Interface edits in a minibinder against NusB

The target was the transcription antitermination protein NusB from Alphaproteobacteria.

Target sequence: MSNKQKTVARLSAIQALYQLENQNQTPEQTYQEFLSYHFPDKSHQDLSAPDTDLFKSIFFGILERKENINELIKNNLPPQWHFDRLEMILKIILQAACYELISSVDLDAKIILNEYVNISSSYFSQKETVFVNGVLNTIARAHRPECFS

Starting binder sequence: MTVEELIERLIEAVRDPDASFDEKMRLAKRLGRRAREEGIASSLAAVRELFEEVKKRGKEEAREYILFIAVENPDDIKLLRDAFEEVMQ

Folding the sequences together gives this model.
């Protein structure tokens, strides 16, 4: 899969989780809506099409492990940052990054970090981007120390 | 519908106090898919009109629209964010 196909999958998962928080839908309803609308036809051979397997993994993986992921984030926030005060998109970026760090053992932790820092910098200012980089580095070094030595 | 026609529909929905989150985000998704096909750069004047309405609701809501419009073409995220920042000046 190209980097663009993976980036779209990650953004689609963030969007789907945001939608789930703001709509009266079940996770399955939200997932099926995204399959129908964003990933329409399996016969289409567009190389820029989203990585559907990555999308599914992130979307359901966060929901299945939500309490563990939220605790991991809470325990690694700097003193002036509070989990319940994070803007929803920023919170979901952290959740998706943490999920991939824990679950995607075949992928270099630095690649995951760079992807989500880049996503953060696309939406937020330098303050939030530095914050995301710091939190994710702390979590990654604790969970994936082999990628840092 | 064209990119500009979808932008006009989204502006109408943003102005409508009865328009639901679902309706507005569905229009934003349709806009994003059409923008992948047609491009969005030629419609930035209309995008700025959208963001003139959105800024009344704050930066968080602007990021919502950017998230839902740009998901299928991530290169548009910065373009849309820059358009919103211009409107905020």
């Amino acid at each position: 899969m190209s980097n663009k196909q993976k980036t779209v999958a990650r953004l689609s998962a963030i969007q789907a989780l945001y939608q789930l928080e703001n709509q009266n839908q079940t996770p399955e309803q939200t997932y099926q809506e995204f399959l129908s609308y964003h990933f329409p036809d399996k016969s289409h051979q567009d190389l820029s099409a989203p990585d559907t397997d990555l999308f599914k993994s992130i979307f359901f993986g966060i929901l299945e492990r939500k309490e563990n992921i939220n605790e991991l984030i809470k325990n690694n926030l700097p003193p002036q940052w509070h989990f319940d005060r994070l803007e929803m998109i920023l919170k979901i970026i952290l959740q998706a990054a943490c999920y991939e760090l824990i679950s995607s053992v075949d992928l270099d932790a630095k690649i995951i970090l760079n992807e989500y820092v880049n996503i953060s910098s696309s939406y937020f200012s330098q303050k939030e981007t530095v914050f995301v980089n710091g939190v994710l580095n702390t979590i990654a070094r604790a969970h994936r120390p082999e990628c840092f030595s | 519908m064209t990119v500009e026609e979808l932008i006009e529909r989204l502006i109408e929905a943003v102005r409508d106090p009865d328009a639901s989150f679902d309706e507005k985000m569905r229009l934003a998704k349709r806009l994003g898919r059409r923008a992948r096909e047609e491009g969005i750069a030629s419609s930035l004047a209309a995008v700025r009109e959208l963001f003139e309405e959105v800024k009344k609701r704050g930066k968080e809501e602007a990021r919502e629209y950017i998230l839902f419009i740009a998901v299928e073409n991530p290169d548009d995220i910065k373009l849309l964010r820059d358009a919103f920042e211009e409107v905020m000046q």

All structures, and all judgments of whether an edit strengthened, weakened or preserved binding, were computed rather than measured.

Once R30M+E60S was introduced into the starting binder, predicted binding became far weaker. The backbone of R30 had hydrogen-bonded to target Y37, and E60 had rested against target E87 despite their like charges. The variant could not be placed reliably, neither edit could be blamed alone, and the starting design remained the incumbent, the best so far.

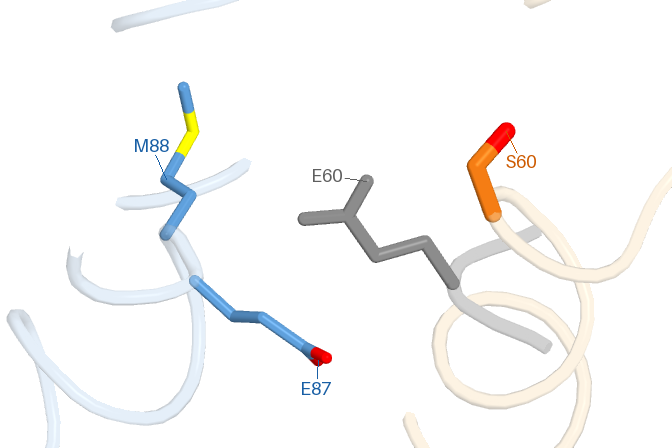
E60S is shown near target E87 and M88, with the old side chain gray, the new one orange and target residues blue. Throughout, dashed lines are the polar contacts of just the one model drawn; the text follows the consensus of the predictions, so the two can differ.

Computation for R36M gave much weaker binding. In binder helix 2, R36 had formed a salt bridge with target D46, whereas uncharged methionine found no lasting partner. The bridge from binder K29 to target E33 and the hydrogen bond from the binder's L67 backbone to target Q15 also disappeared, suggesting that R36 steadied the wider interface.

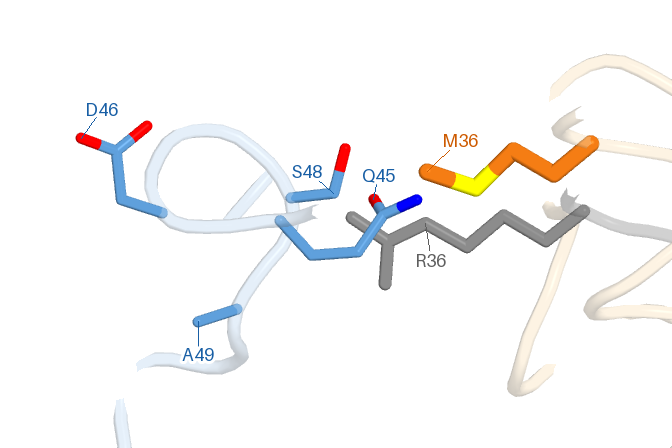
R36M is shown near target Q45, D46 and S48.

Binding was evaluated for E64K+L67F+I77V, which hurt it greatly in the prediction. E64 had hydrogen-bonded to target Y18, L67 had nestled among target I14, Q15, Y18, I89 and Y123, and I77 had met target L11, S122 and Y123. Phenylalanine may have been too bulky, but no dependable complex emerged to show it.

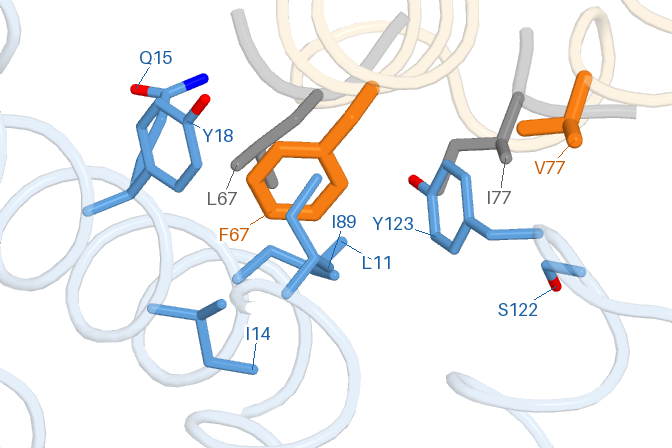
L67F+I77V is shown with target L11, Y18, I89 and Y123.

With S20T+E64Q+P74E in place, the design became a tighter predicted binder and the new incumbent. Loop position 20 had no persistent target contact either way, while Q64 kept the hydrogen bond to target Y18 using a neutral amide. In binder helix 5, P74 had touched target T7, V8 and L11; E74 reached only T7. Binder K78 and R81 gained contacts with target S122 and Y123, respectively, but no single edit could be credited.

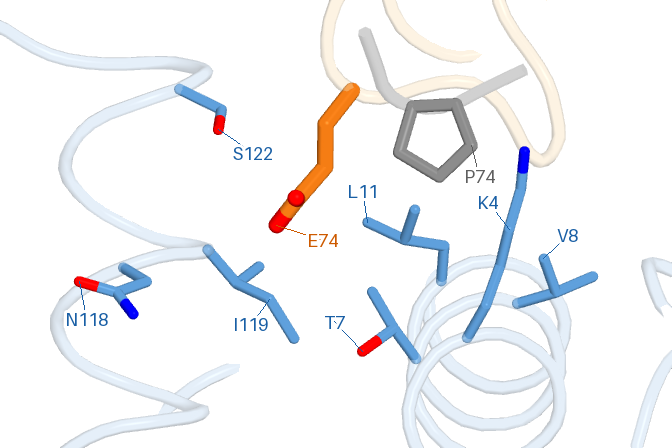
P74E is shown with target T7, V8, L11 and N118.

The computed result for R33L+F68M+K78Q was far weaker binding than the incumbent's. The ring of F68 had spanned target Q15, Y18 and Q19, of which methionine retained only Q15. L33 merely grazed target Y37, Q78 let go of target S122, and binder Q64 lost its hydrogen bond to target Y18.

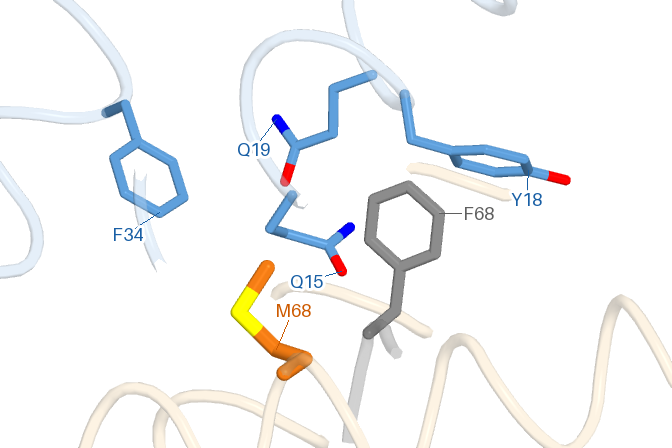
F68M is shown with target Q15, Y18 and Q19.

On evaluation, R33G+F68V+V71G severely hurt modelled binding and left the binder's position uncertain. The edits shrank side chains that had touched target Y37 and the patch around target Q15, and the glycines may also have loosened the backbone.

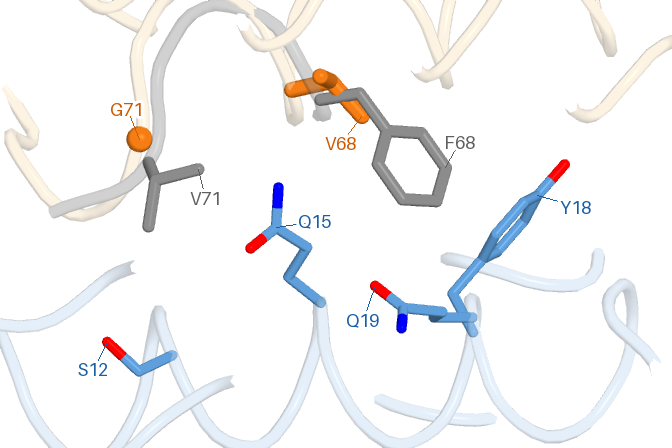
F68V+V71G is overlaid on the earlier design's pose beside target S12, Q15, Y18 and Q19.

Once F68I was introduced alone, the binder was predicted to be much weaker. Isoleucine at this helix 4 position kept target Q15 but lost Y18 and Q19, and the binder's L67 backbone lost its hydrogen bond. Hydrophobicity alone seemed insufficient: a broad, flat ring probably covered this surface better.

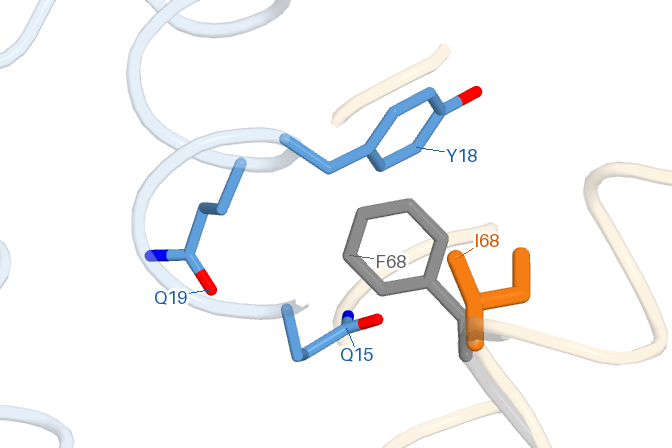
F68I is shown with target Q15, Y18 and Q19.

For F68V+E72D+K78P, computation returned far weaker binding and no trustworthy arrangement. Besides removing the ring, the edits shortened a loop residue that had touched target V8 and put proline in binder helix 5, where K78 had met target S122.

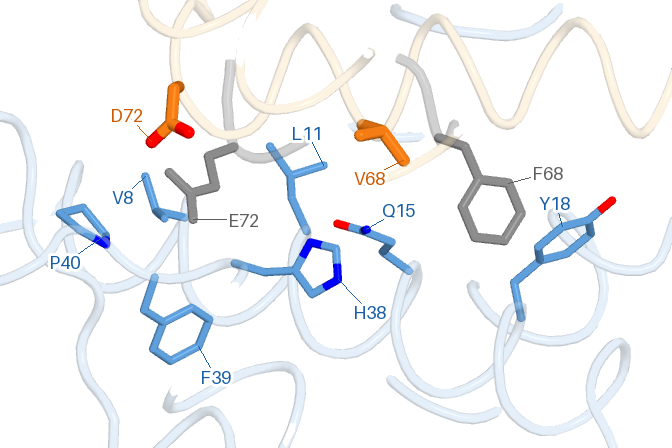
F68V+E72D is shown with target V8, Q15, Y18 and H38.

Binding was assessed for D76K+K78P, which sharply reduced predicted affinity. D76 had no stable target partner, while K78 had leaned on target S122. Proline lacks the backbone hydrogen that helices rely on and may have distorted helix 5, although the complex was uncertain and the charge reversal could also have mattered.

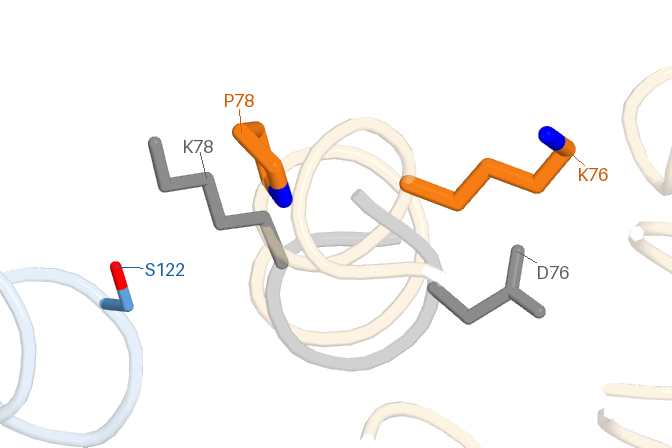
D76K+K78P is shown with target S122.

After E60D was introduced, the design became a weaker binder in the model. In the incumbent, E60 touched target E87 and hydrogen-bonded to the backbone of target M88. The shorter aspartate lost both interactions yet stayed near the negative charge of E87, apparently keeping the cost of an acid without the benefit of reach.

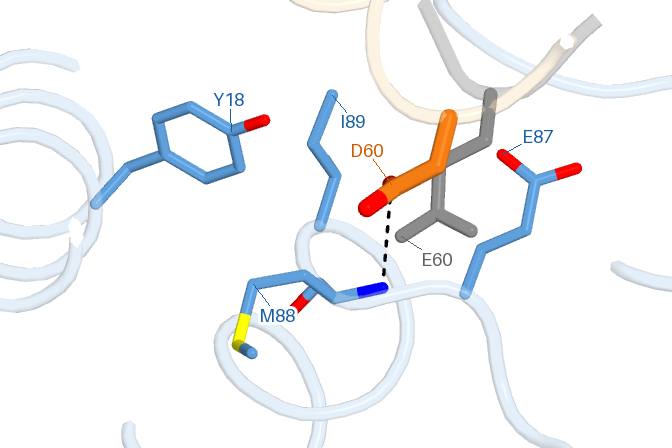
E60D is shown with target E87, M88 and I89.

Computation for D22K+V71S gave tighter binding, and this variant became the incumbent. K22 gave up the aspartate's hydrogen bond to target Q23 and only brushed it. In the binder's loop, S71 kept valine's contact with target Q15 and added a hydrogen bond, while binder L67 gained contact with target I14. A hydroxyl plausibly suited the glutamine's amide, though neither edit was tested alone.

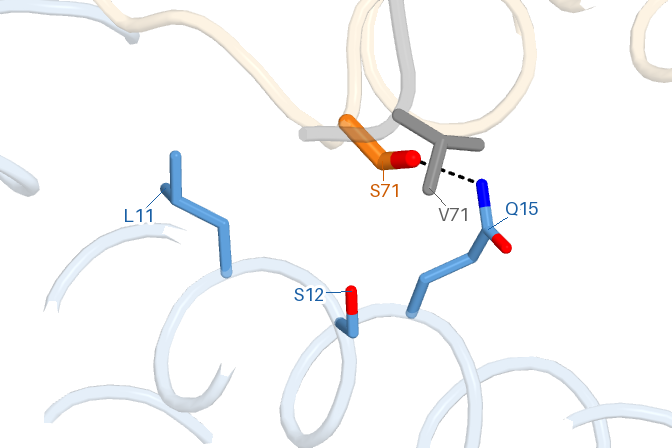
V71S is shown with target L11, S12 and Q15.

Binding was evaluated for K29R, which helped in the prediction, so the edit was carried forward. In binder helix 2, lysine had hydrogen-bonded to target Q19 and H38 and formed a salt bridge with target E33. Arginine lost that bridge but bonded to target Q15 as well as Q19 and H38, probably because its broad guanidinium group can donate in several directions. Binder R81 also exchanged a backbone partner, target S122, for target F124.

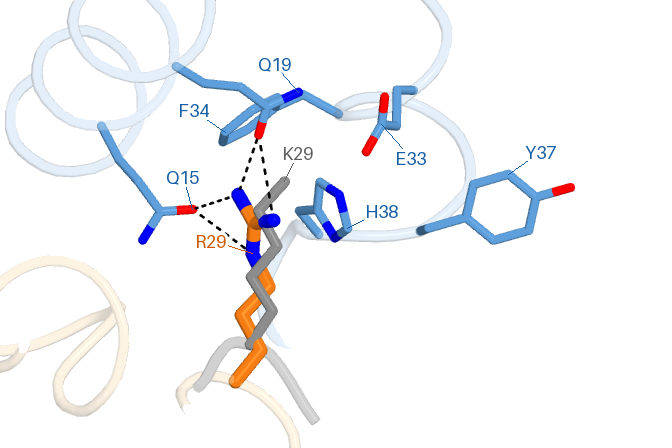
K29R is shown with target Q15, Q19, E33 and H38.

With Q64L introduced, predicted binding fell far below that of the new incumbent, and no reliable complex formed. Both glutamate and glutamine here had hydrogen-bonded to target Y18. Leucine's side chain cannot, which suggested that this tyrosine needed a polar partner.

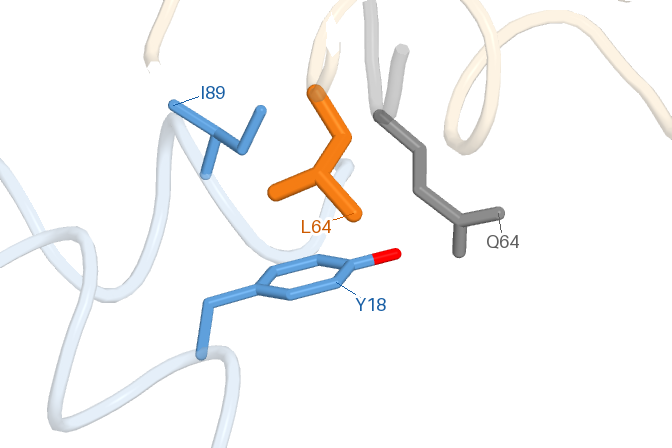
Q64L is shown with target Y18 and I89.

The calculation for F21L+I66L indicated much weaker binding. F21 had covered target Y18, Q19, N22 and Q23, but leucine reached only N22 and Q23. L66 still met target Y123, yet the binder shifted and its L67 lost target Y18. The missing ring was a plausible cause, though I66L may have contributed.

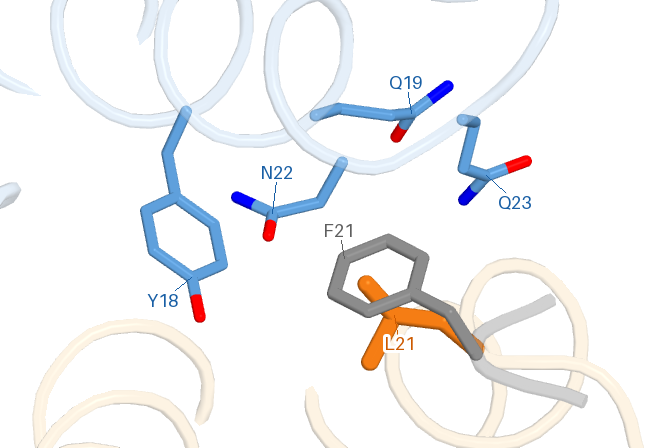
F21L is shown with target Y18, Q19, N22 and Q23.

When evaluated, R29H+E60D+I66V badly hurt predicted binding and gave no settled placement. Histidine probably could not span target Q15, Q19 and H38 as arginine had, valine offered target Y123 less surface, and E60D had already been unfavorable alone.

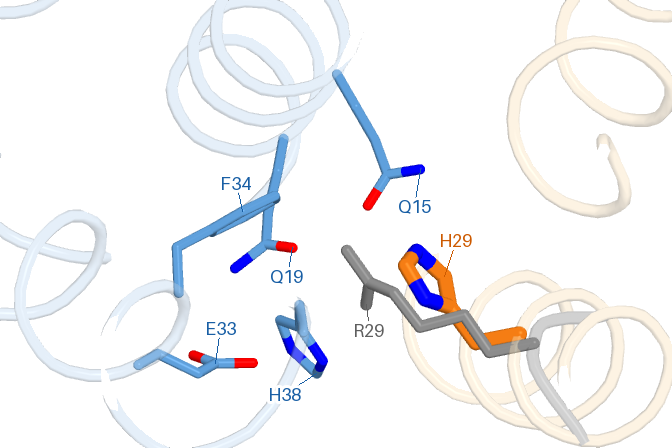
R29H is overlaid on the earlier design's pose near target Q15, Q19 and H38.

Once R63K+L67M+R81H was introduced, the binder was expected to be far weaker. R63 had formed a salt bridge with target E87 and bonded to the backbone of target Y123, while R81 had bonded to the backbones of target S121 and F124. These seemingly mild edits removed both guanidinium groups and reshaped a central hydrophobic side chain, but the model was too uncertain to apportion blame.

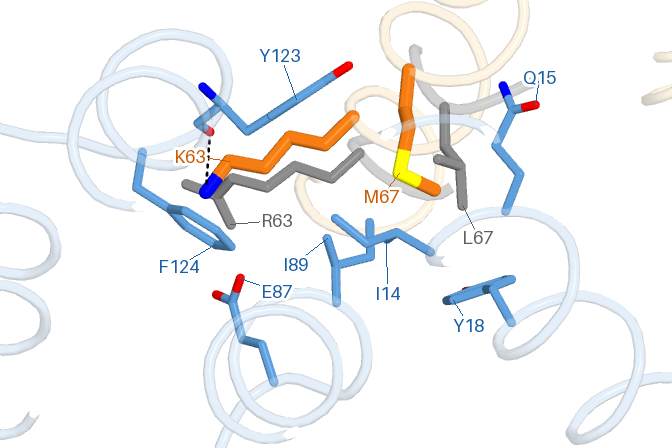
R63K+L67M is shown with target Y18, E87, I89 and Y123.

Computed binding for F68H was much weaker, with no well-defined complex. Histidine retained a flat ring, but a smaller, more polar one. Together with F68I, this implied that the surface formed by target Q15, Y18 and Q19 favored both breadth and hydrophobicity.

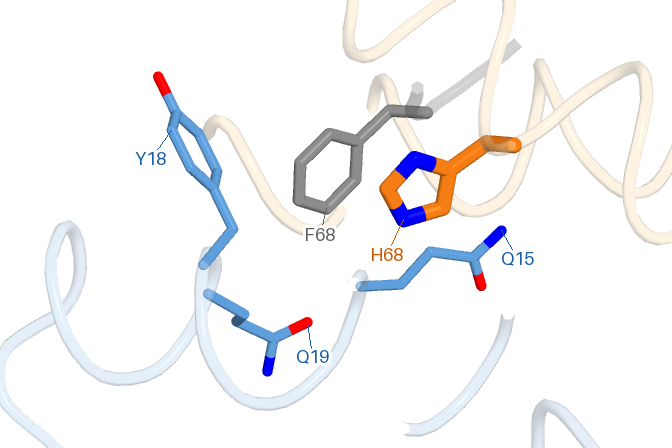
F68H is shown with target Q15, Y18 and Q19.

Binding was assessed for R36Y+R63F+K78T, which greatly lowered predicted affinity. R36 by now only skimmed target L47, and K78 touched target S122. Losing the polar links from R63 to target E87 and Y123 may have mattered most, but the variant lacked a credible placement.

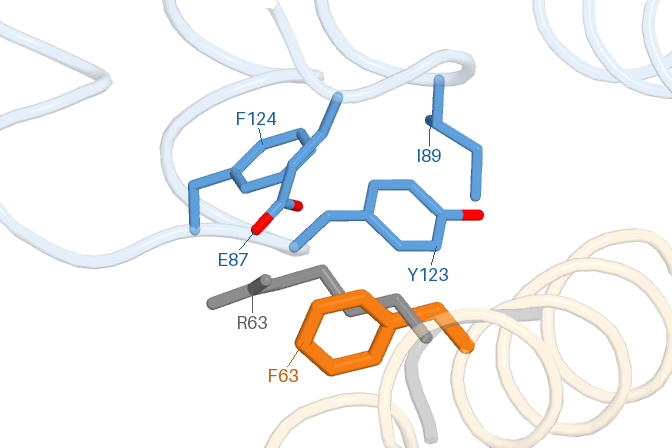
R63F is shown with target E87, Y123 and F124.

With E60R+S71G+R81L introduced, the design became a far weaker predicted binder of uncertain orientation. S71 had retained only glancing contact with target L11, S12 and Q15. R60 might have complemented target E87, but it replaced the glutamate bonded to target M88, and L81 could not reproduce arginine's bonds to the target backbone.

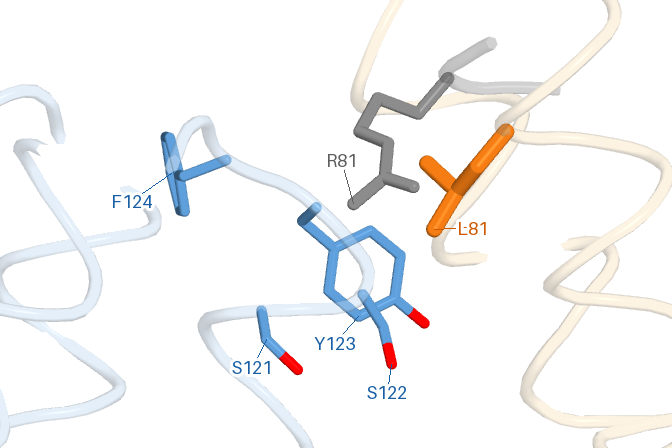
R81L is shown with target S121, S122, Y123 and F124.

The best design carried S20T+D22K+K29R+E64Q+V71S+P74E and was predicted to bind far better than the start, with a confidently modelled interface.

Final binder sequence: MTVEELIERLIEAVRDPDATFKEKMRLARRLGRRAREEGIASSLAAVRELFEEVKKRGKEEARQYILFIASENEDDIKLLRDAFEEVMQ

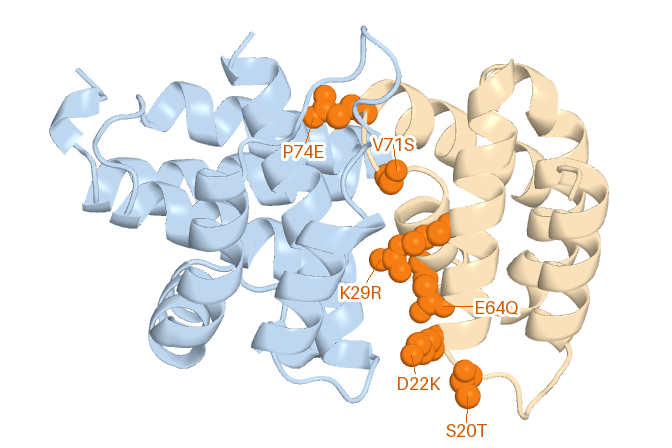
The final complex is shown with the target pale blue, the binder pale orange and side chains that differ from the start as orange spheres.

Against NusB, the predictions favored a hydrophobic center bordered by hydrogen bonds. Single edits gave the clearest evidence: phenylalanine at binder position 68 over target Q15, Y18 and Q19; arginine at 29 for target Q15, Q19 and H38; a polar partner at 64 for target Y18; and glutamate's reach at 60 for the target M88 backbone. Binder R36 mattered at least in the starting design.

Combined edits suggested, less firmly, keeping the binder's aromatic F21, aliphatic I66, L67 and I77 around target Y123, and arginines 63 and 81 for the target backbone, with lysine at 22 and serine at 71 favored as a pair. The predictions discouraged shrinking the rings, replacing hydrogen-bonding side chains with hydrophobic ones and, probably, putting proline at binder position 78.